Tuning a nanobody against a DUF433 domain-containing protein

The target, a DUF433 domain-containing protein from the Bacteroidota/Chlorobiota group: MINDYIEVNPRKLGGTPVFRETRIPVYVLFDYLEEGYTVEAFLDQYDIDPDLVYGFMRALRGTFVTEEEIQA

The starting nanobody: QVQLVESGGGLVQAGGSLKVSCAASGRSSSRYILAWFRQAPGKEREFVSGITLPGYAHYADSVKGRFTISRDNTKNTVSLQMDSLKPEDTAVYYCAAGRPPGPYLDEPSDVDYWGQGTQVTVSS

Folding the sequences together gives this model.
Amino acid sequence: MINDYIEVNPRKLGGTPVFRETRIPVYVLFDYLEEGYTVEAFLDQYDIDPDLVYGFMRALRGTFVTEEEIQA
Amino acid sequence: QVQLVESGGGLVQAGGSLKVSCAASGRSSSRYILAWFRQAPGKEREFVSGITLPGYAHYADSVKGRFTISRDNTKNTVSLQMDSLKPEDTAVYYCAAGRPPGPYLDEPSDVDYWGQGTQVTVSS
Repeated sequence: MINDYIEVNPRKLGGTPVFRETRIPVYVLFDYLEEGYTVEAFLDQYDIDPDLVYGFMRALRGTFVTEEEIQA
Repeated sequence: QVQLVESGGGLVQAGGSLKVSCAASGRSSSRYILAWFRQAPGKEREFVSGITLPGYAHYADSVKGRFTISRDNTKNTVSLQMDSLKPEDTAVYYCAAGRPPGPYLDEPSDVDYWGQGTQVTVSS
């Protein structure tokens, strides 16, 4: 799920998790959000497939959803 | 369309300071990462410094500790304070705007818009 959207490669930025097919660290998204910018503002600034970012966010949300809530 | 207009270049003695500024205007100009590049005579255009919309800065090794980039998102401007200037810093300084596939706008091939440049000359 999350691994569909991010990768860890020791030869890219010392193994810092990046969005797949880019050199953009996942933490950079959170740099924007912490300063009050939207996901759209982040997507405007970088050459990145929006589906990677939105897919990552949906997968991250899924890690906090219990099996009981999923089956409801 | 993005327009980039540099200002503040000039002649300065070695060891001196100078501030260059870039005003970005035009439709969707705030959507771009801004950076400074420079080109000395007979050399390739090279990265100097860049800054993200939230304010995270990156510098070329040759200018770290001497140059400080800043961004005013209200005016959509980026400035480069250049201290401890050396003759080797003599170049045309270009403002750049782009959307890189990495954390910084540090490759000329990733630049979508260039300014016309401002001359900085450091005399010995």

The site combined a helical surface of the target, including Y27, V28, D31, Y32, E35, D44 and Q45, with loop residues such as R23, P25, Y37, Y46 and D47. It offered tyrosine rings to lean against and acidic side chains to pair with. At the start, the nanobody's CDR1 met target D44 through Y46, CDR2 lay near target Y32 and Y37, and CDR3 ran from target Y46 and D47 across to R23. Numbering is sequential along each chain, with no antibody scheme, and every change is to the binder. All structures and binding effects here came from prediction, and none from a laboratory test.

The first round tried R99M in CDR3, which gave a poorer predicted binder. The arginine had rested along target D44, Q45 and Y46 and hydrogen-bonded to the backbone of L43, D44 and Y46. Methionine is long too, but has no charge and cannot donate those bonds. That may be why the variant could not be placed reliably on the target.

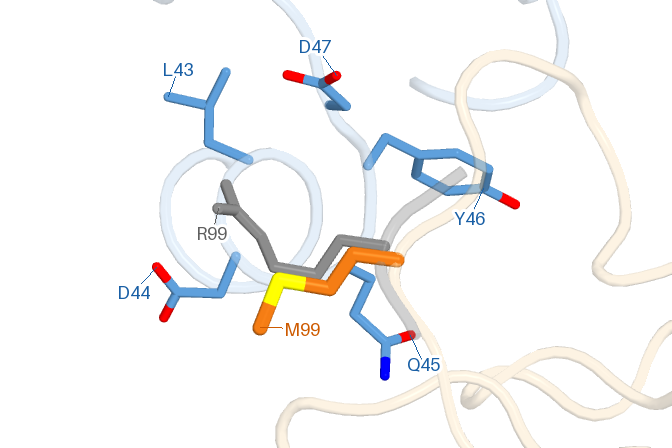
R99M is shown beside target L43 through D47, with the old side chain in gray, the new one in orange and target residues in blue. These views use one predicted model apiece and draw its polar contacts as dashes; some don't hold up in repeat predictions, and the text doesn't count them.

Round two made P103H, also in CDR3, and predicted binding was stronger. Proline had touched target R23 and P25. Histidine left R23, stayed with P25 and reached Y27 and V28, keeping the backbone hydrogen bond to target Y46. The larger ring probably covered this nonpolar patch better, outweighing the loss of a backbone bond between binder S30 and target Q45. This became the working design.

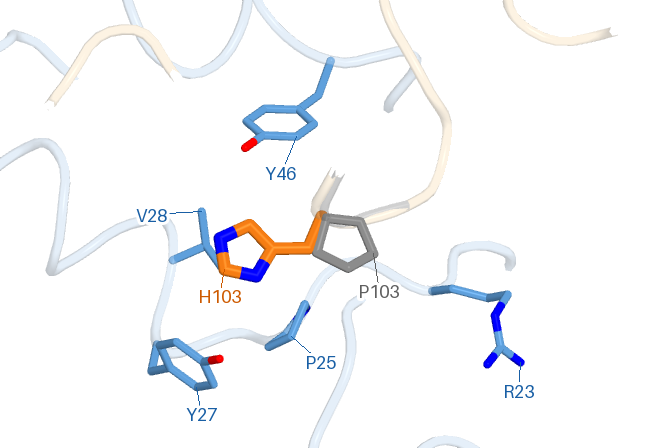
P103H is shown with target R23, P25, Y27, V28 and Y46.

Next came I33T+P54S, which ranked far lower. In CDR1, I33 had sat against target Q45 and Y46, while P54 in CDR2 had nestled among target Y32, E35 and Y37. No trustworthy arrangement emerged for the variant. Trading nonpolar side chains for small polar ones plausibly weakened the fit against the tyrosines, though either change could have been responsible.

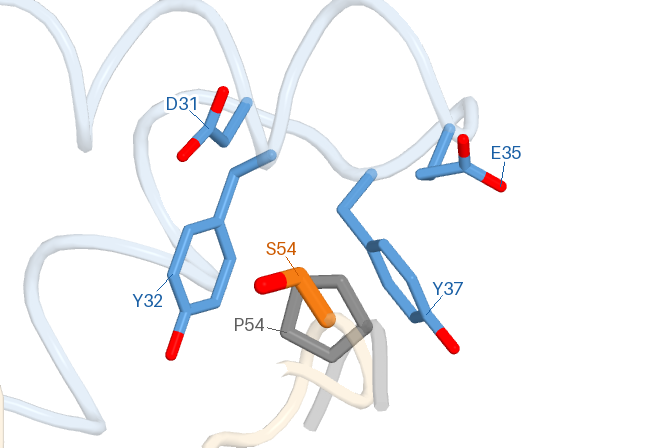
P54S, laid onto the earlier design's pose, is shown with target D31, Y32, E35 and Y37.

With P101N in round four, predicted binding was essentially unchanged. This CDR3 proline had touched target D47 and made a backbone-to-backbone hydrogen bond with target R23. Asparagine kept that bond, touched target T22 and bonded to the D47 backbone. Elsewhere, binder S30 regained its bond to target Q45, while binder L53 and R99 lost backbone bonds to target Q45 and D47, respectively. The exchanges apparently cancelled, and P101 stayed.

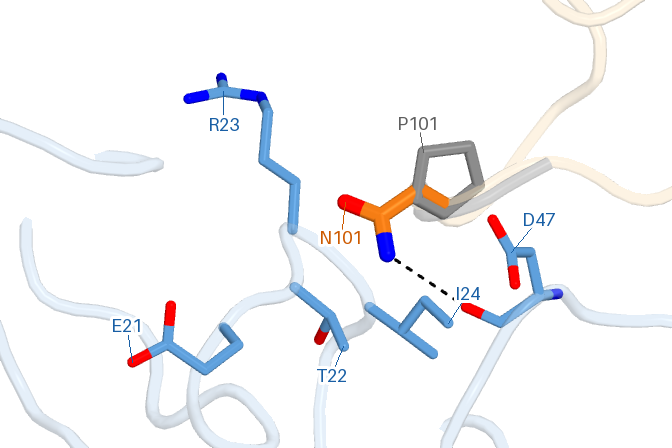
P101N is shown with target E21 through I24 and D47.

Round five, R31T+P54E, was expected to be a much weaker binder. In CDR1, R31 had formed a salt bridge with target D44 and a backbone bond to Q45. Threonine cannot make the salt bridge, and glutamate at 54 would bring negative charge close to target D31 and E35. Both were plausible liabilities, but the modelled complex was too uncertain to read new contacts from.

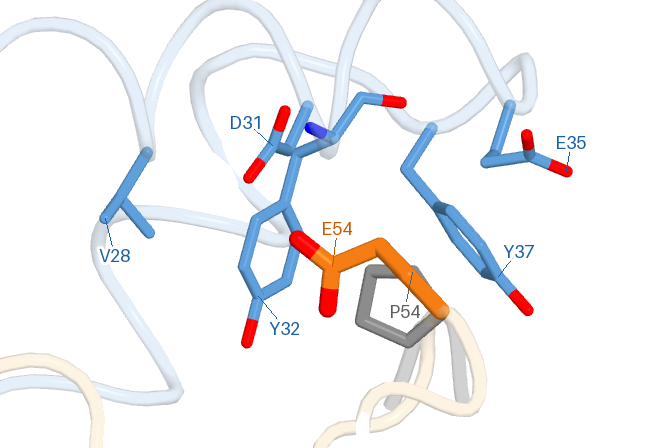
P54E, laid onto the earlier design's pose, is shown with target V28, D31, Y32, E35 and Y37.

Round six paired the same threonine with alanine, R31T+P54A, and it too ranked far lower. Again the binder's position was unresolved. Since alanine is neutral, added negative charge could not explain both results. The variants shared the loss of the arginine that paired with target D44 and of the proline ring beside target Y32, so neither loss could be singled out.

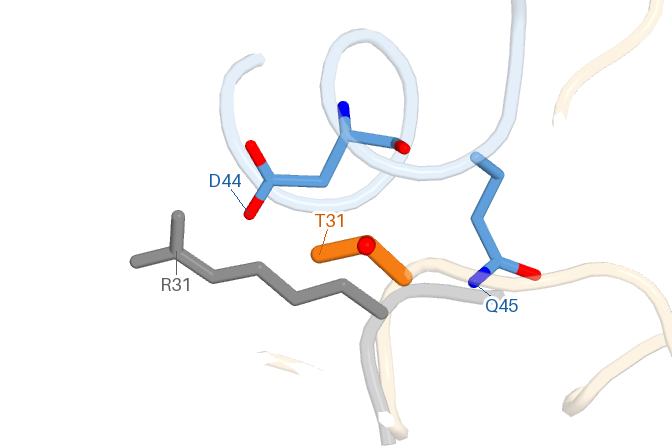
R31T, laid onto the earlier design's pose, is shown with target D44 and Q45.

For S30I+L53F in round seven, predicted binding was much weaker. S30 in CDR1 had only grazed target Q45, but L53 in CDR2 had been tucked among target Y32, Y37 and Q45, with backbone bonds to the last two. A rigid phenyl ring may have fitted that space poorly. Without a dependable model of the complex, the isoleucine remained a suspect as well.

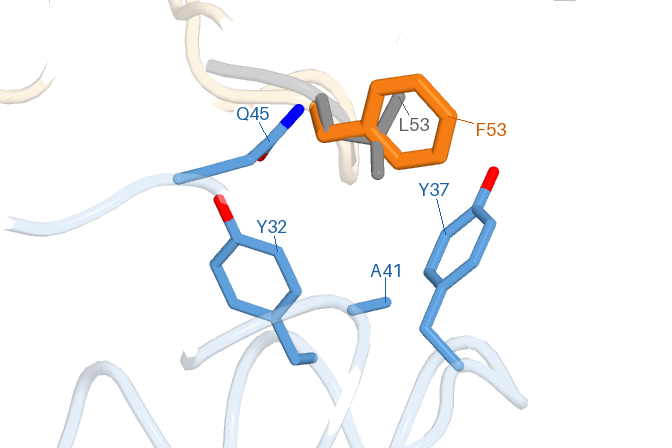
L53F is shown with target Y32, Y37, A41 and Q45.

Round eight, P101S+G102M, ranked about level with the working design. Serine kept the backbone bond to target R23 but gave up proline's contact with target D47. Methionine leaned on R23, which glycine had only brushed. The surrounding backbone bonds shifted as they had with P101N. This stretch of CDR3 seemed tolerant, probably because its link to R23 ran through the main chain. The pair was not kept.

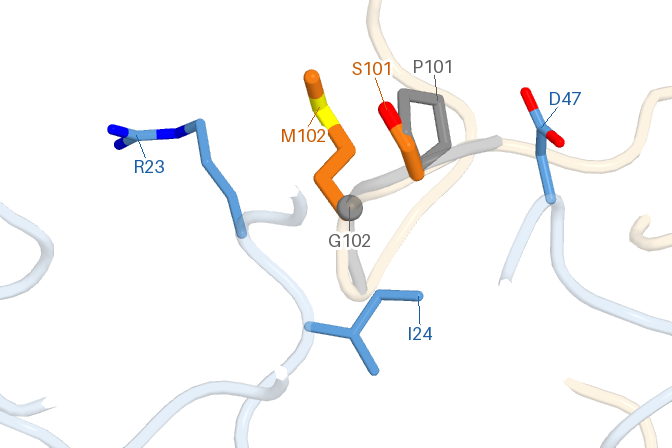
P101S+G102M is shown with target R23, I24 and D47.

L53Y+H103M, in round nine, was a far poorer predicted binder. It put a bulky ring in place of the leucine beside target Y32 and Y37, and a flexible chain in place of the histidine over target P25, Y27 and V28. Both ends of the interface were altered at once, and the prediction settled on no credible binding mode.

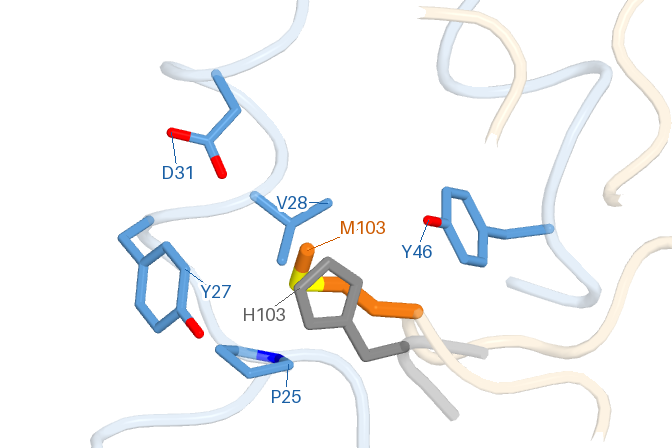
H103M, laid onto the earlier design's pose, is shown with target P25, Y27, V28, D31 and Y46.

Round ten tried I33L+R99Y, and predicted binding was again much weaker. Both original residues had lain against target Q45 and Y46, with R99 also bonding to the target backbone there. The new contacts could not be established. Like methionine, tyrosine removed the positive charge from this acidic neighbourhood, a likely cost, although leucine's different branching may have contributed.

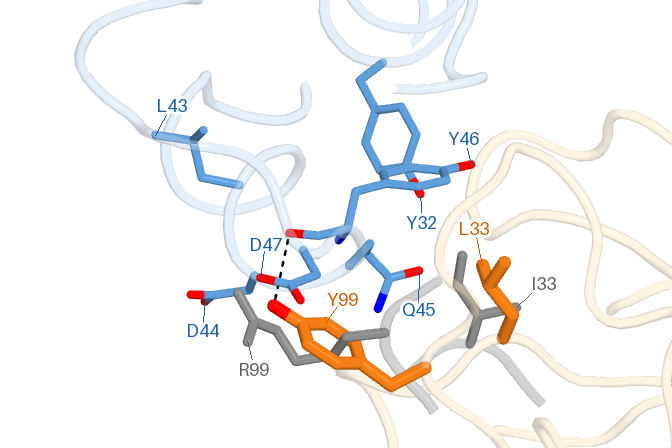
I33L+R99Y is shown with target Y32 and L43 through D47.

In round eleven, Y56H+P101K ranked higher. Histidine in CDR2 lay against target D31, as tyrosine had. Lysine kept the backbone bond to target R23 and added a salt bridge to target D47. Binder P54 shifted its contact from target Y37 to D31, and binder L53 and R99 lost their backbone bonds to target Q45 and D47, respectively. The salt bridge was an attractive explanation, since neutral replacements at 101 had brought no gain, but the histidine's share was not separated. Both changes entered the working design.

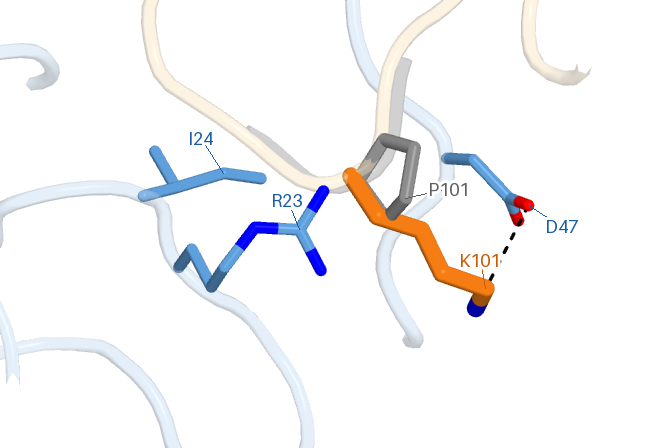
P101K is shown with target R23, I24 and D47.

Round twelve applied L53Y+H103M to this new background, and the result was expected to be a weaker binder. This time the complex could be read. Y53 still met target Y32, Y37 and Q45, and M103 kept the histidine's partners. The losses lay elsewhere: binder R31 gave up its backbone bond to target Q45, and binder R99 its bonds to the backbone of target L43 and Y46. The new side chains may have nudged the binder out of register.

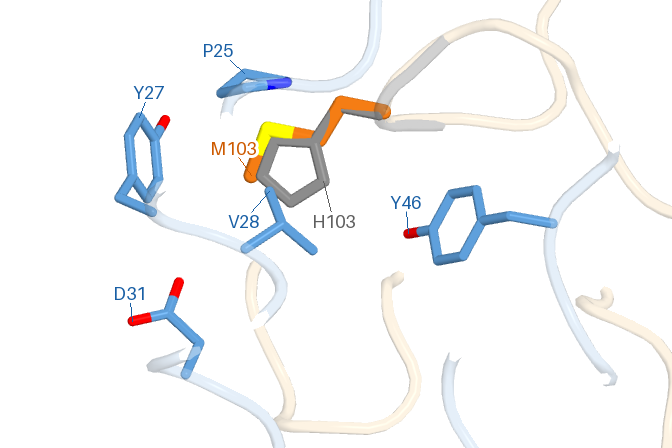
H103M is shown with target P25, Y27, V28, D31 and Y46.

Round thirteen, I33M+G102S, produced a better predicted binder. Methionine touched target Y46 but no longer Q45, and serine, like glycine, only skimmed target R23, I24 and Y46. The contacts did not explain the gain, and neither change could be credited alone. Both were carried forward.

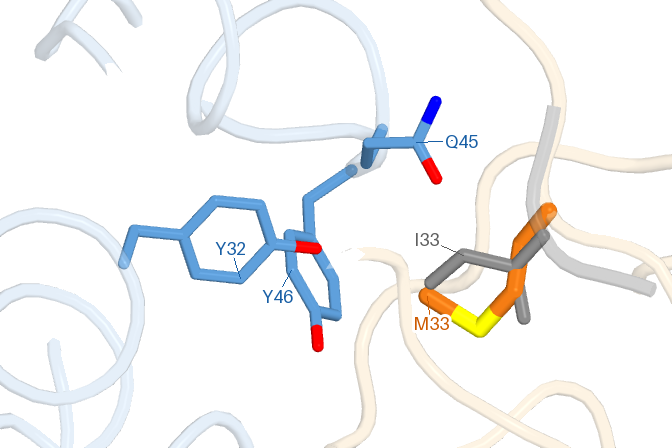
I33M is shown with target Y32, Q45 and Y46.

H56N+R99K, in round fourteen, left predicted binding about the same. Asparagine hydrogen-bonded to target D31, where histidine had simply rested. R99 by now lay along target D44, Q45 and Y46 without its earlier hydrogen bonds; lysine stayed against Q45 and Y46 and bonded to the D44 backbone. Set beside the methionine and tyrosine variants, this suggested that a long, positive side chain was what suited position 99. The working design kept H56 and R99.

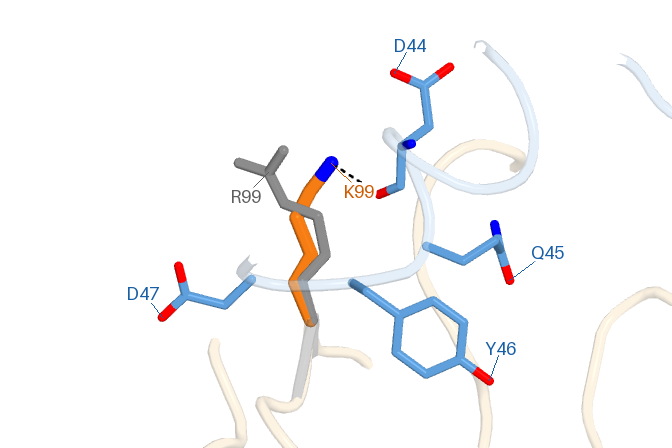
R99K is shown with target D44 through D47.

Round fifteen made S30D, with no appreciable shift in rank. Serine and aspartate both bonded to target Q45 through the backbone, which probably left the side chain with little to do. Serine was retained.

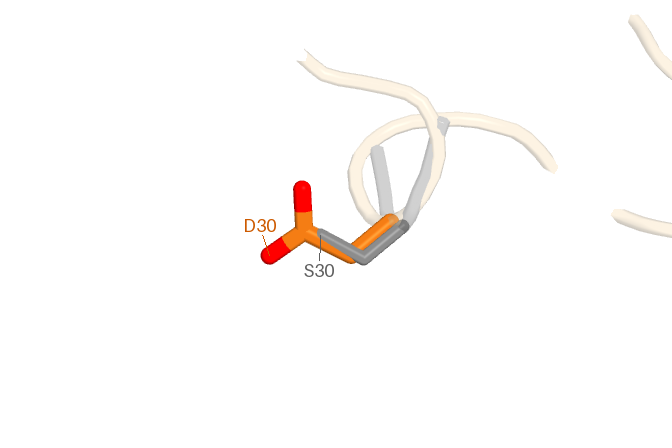
S30D is shown with no target residue close enough to be drawn.

In round sixteen, R31K+P100E was a far poorer predicted binder. Lysine still touched target D44 but did not reproduce arginine's salt bridge. In CDR3, glutamate kept the backbone bond to target D47 but lost proline's contact with Y46, and binder K101 lost its salt bridge to D47. Binder P54 regained contact with target Y37. The broken charge pairs, with a new acid near D47, offered a likely explanation, though the two changes were not tested apart.

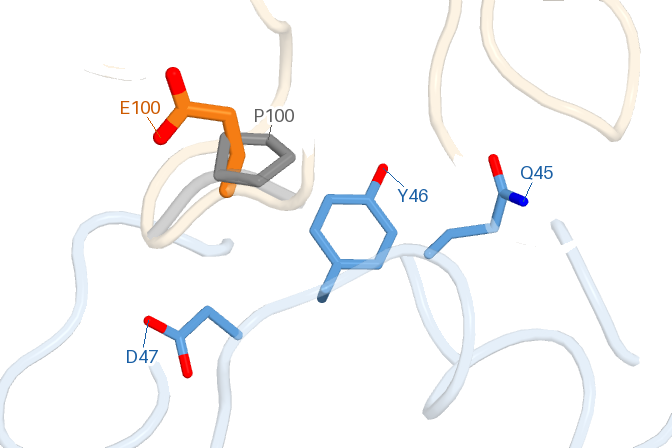
P100E is shown with target Q45, Y46 and D47.

Round seventeen introduced G98T in CDR3, and predicted binding was much weaker. Neither residue did more than graze target Q45, so the effect seemed indirect. Binder H103 lost its contact with target Y27 and its backbone bond to Y46, bonding to the target R23 backbone instead. New contacts from binder M33 to target Q45 and binder H56 to target D31 did not compensate. Glycine permits backbone angles that threonine disfavors, and the loop probably depended on that freedom.

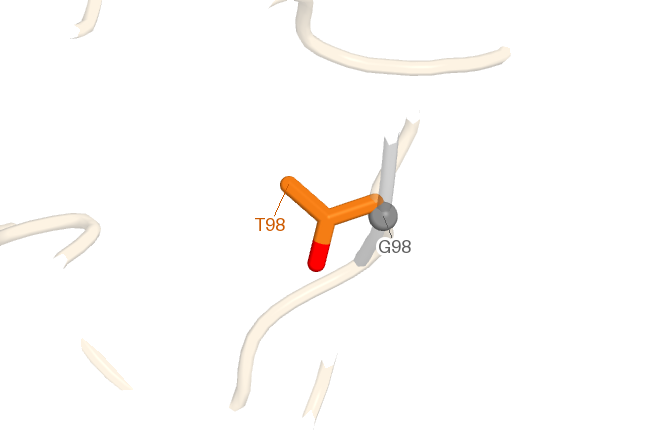
G98T is shown with no target residue close enough to be drawn.

The best design overall came from round thirteen and carried I33M+Y56H+P101K+G102S+P103H. It ranked far higher than the start, and its interface was predicted with confidence.

Its sequence: QVQLVESGGGLVQAGGSLKVSCAASGRSSSRYMLAWFRQAPGKEREFVSGITLPGHAHYADSVKGRFTISRDNTKNTVSLQMDSLKPEDTAVYYCAAGRPKSHYLDEPSDVDYWGQGTQVTVSS

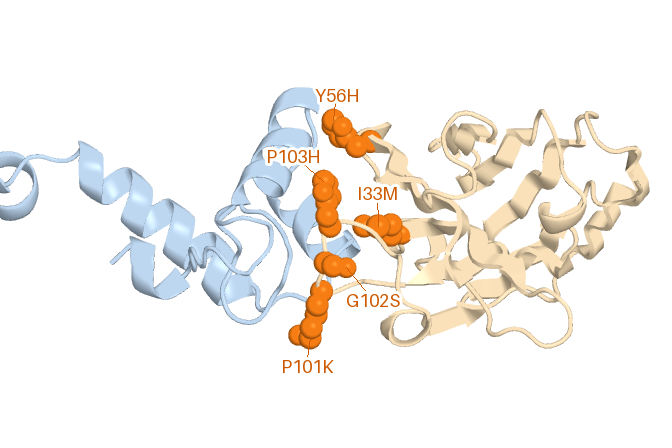
The whole final complex is shown with the target in pale blue, the binder in pale orange and the side chains that differ from the start as orange spheres.

For this target, the predictions favored positive side chains around the acidic D44 to D47 stretch: binder R31 paired with target D44, K101 paired with target D47, and arginine or lysine at 99. They favored nonpolar contact with the target's tyrosines, through binder M33 and P100 at Y46 and binder L53 and P54 at Y32. Histidine at binder 103, covering target P25, Y27 and V28, was the one gain traced to a single change. Binder 56 accepted histidine or asparagine beside target D31, framework N73 kept its hydrogen bond to target Y37, and binder 30 and 102 had some latitude.

The predictions argued against removing the charge at binder 99 or putting a branched residue in place of G98. They also disfavored aromatic rings at 53 and replacements of R31, P54 or P100, although those warnings all came from paired changes.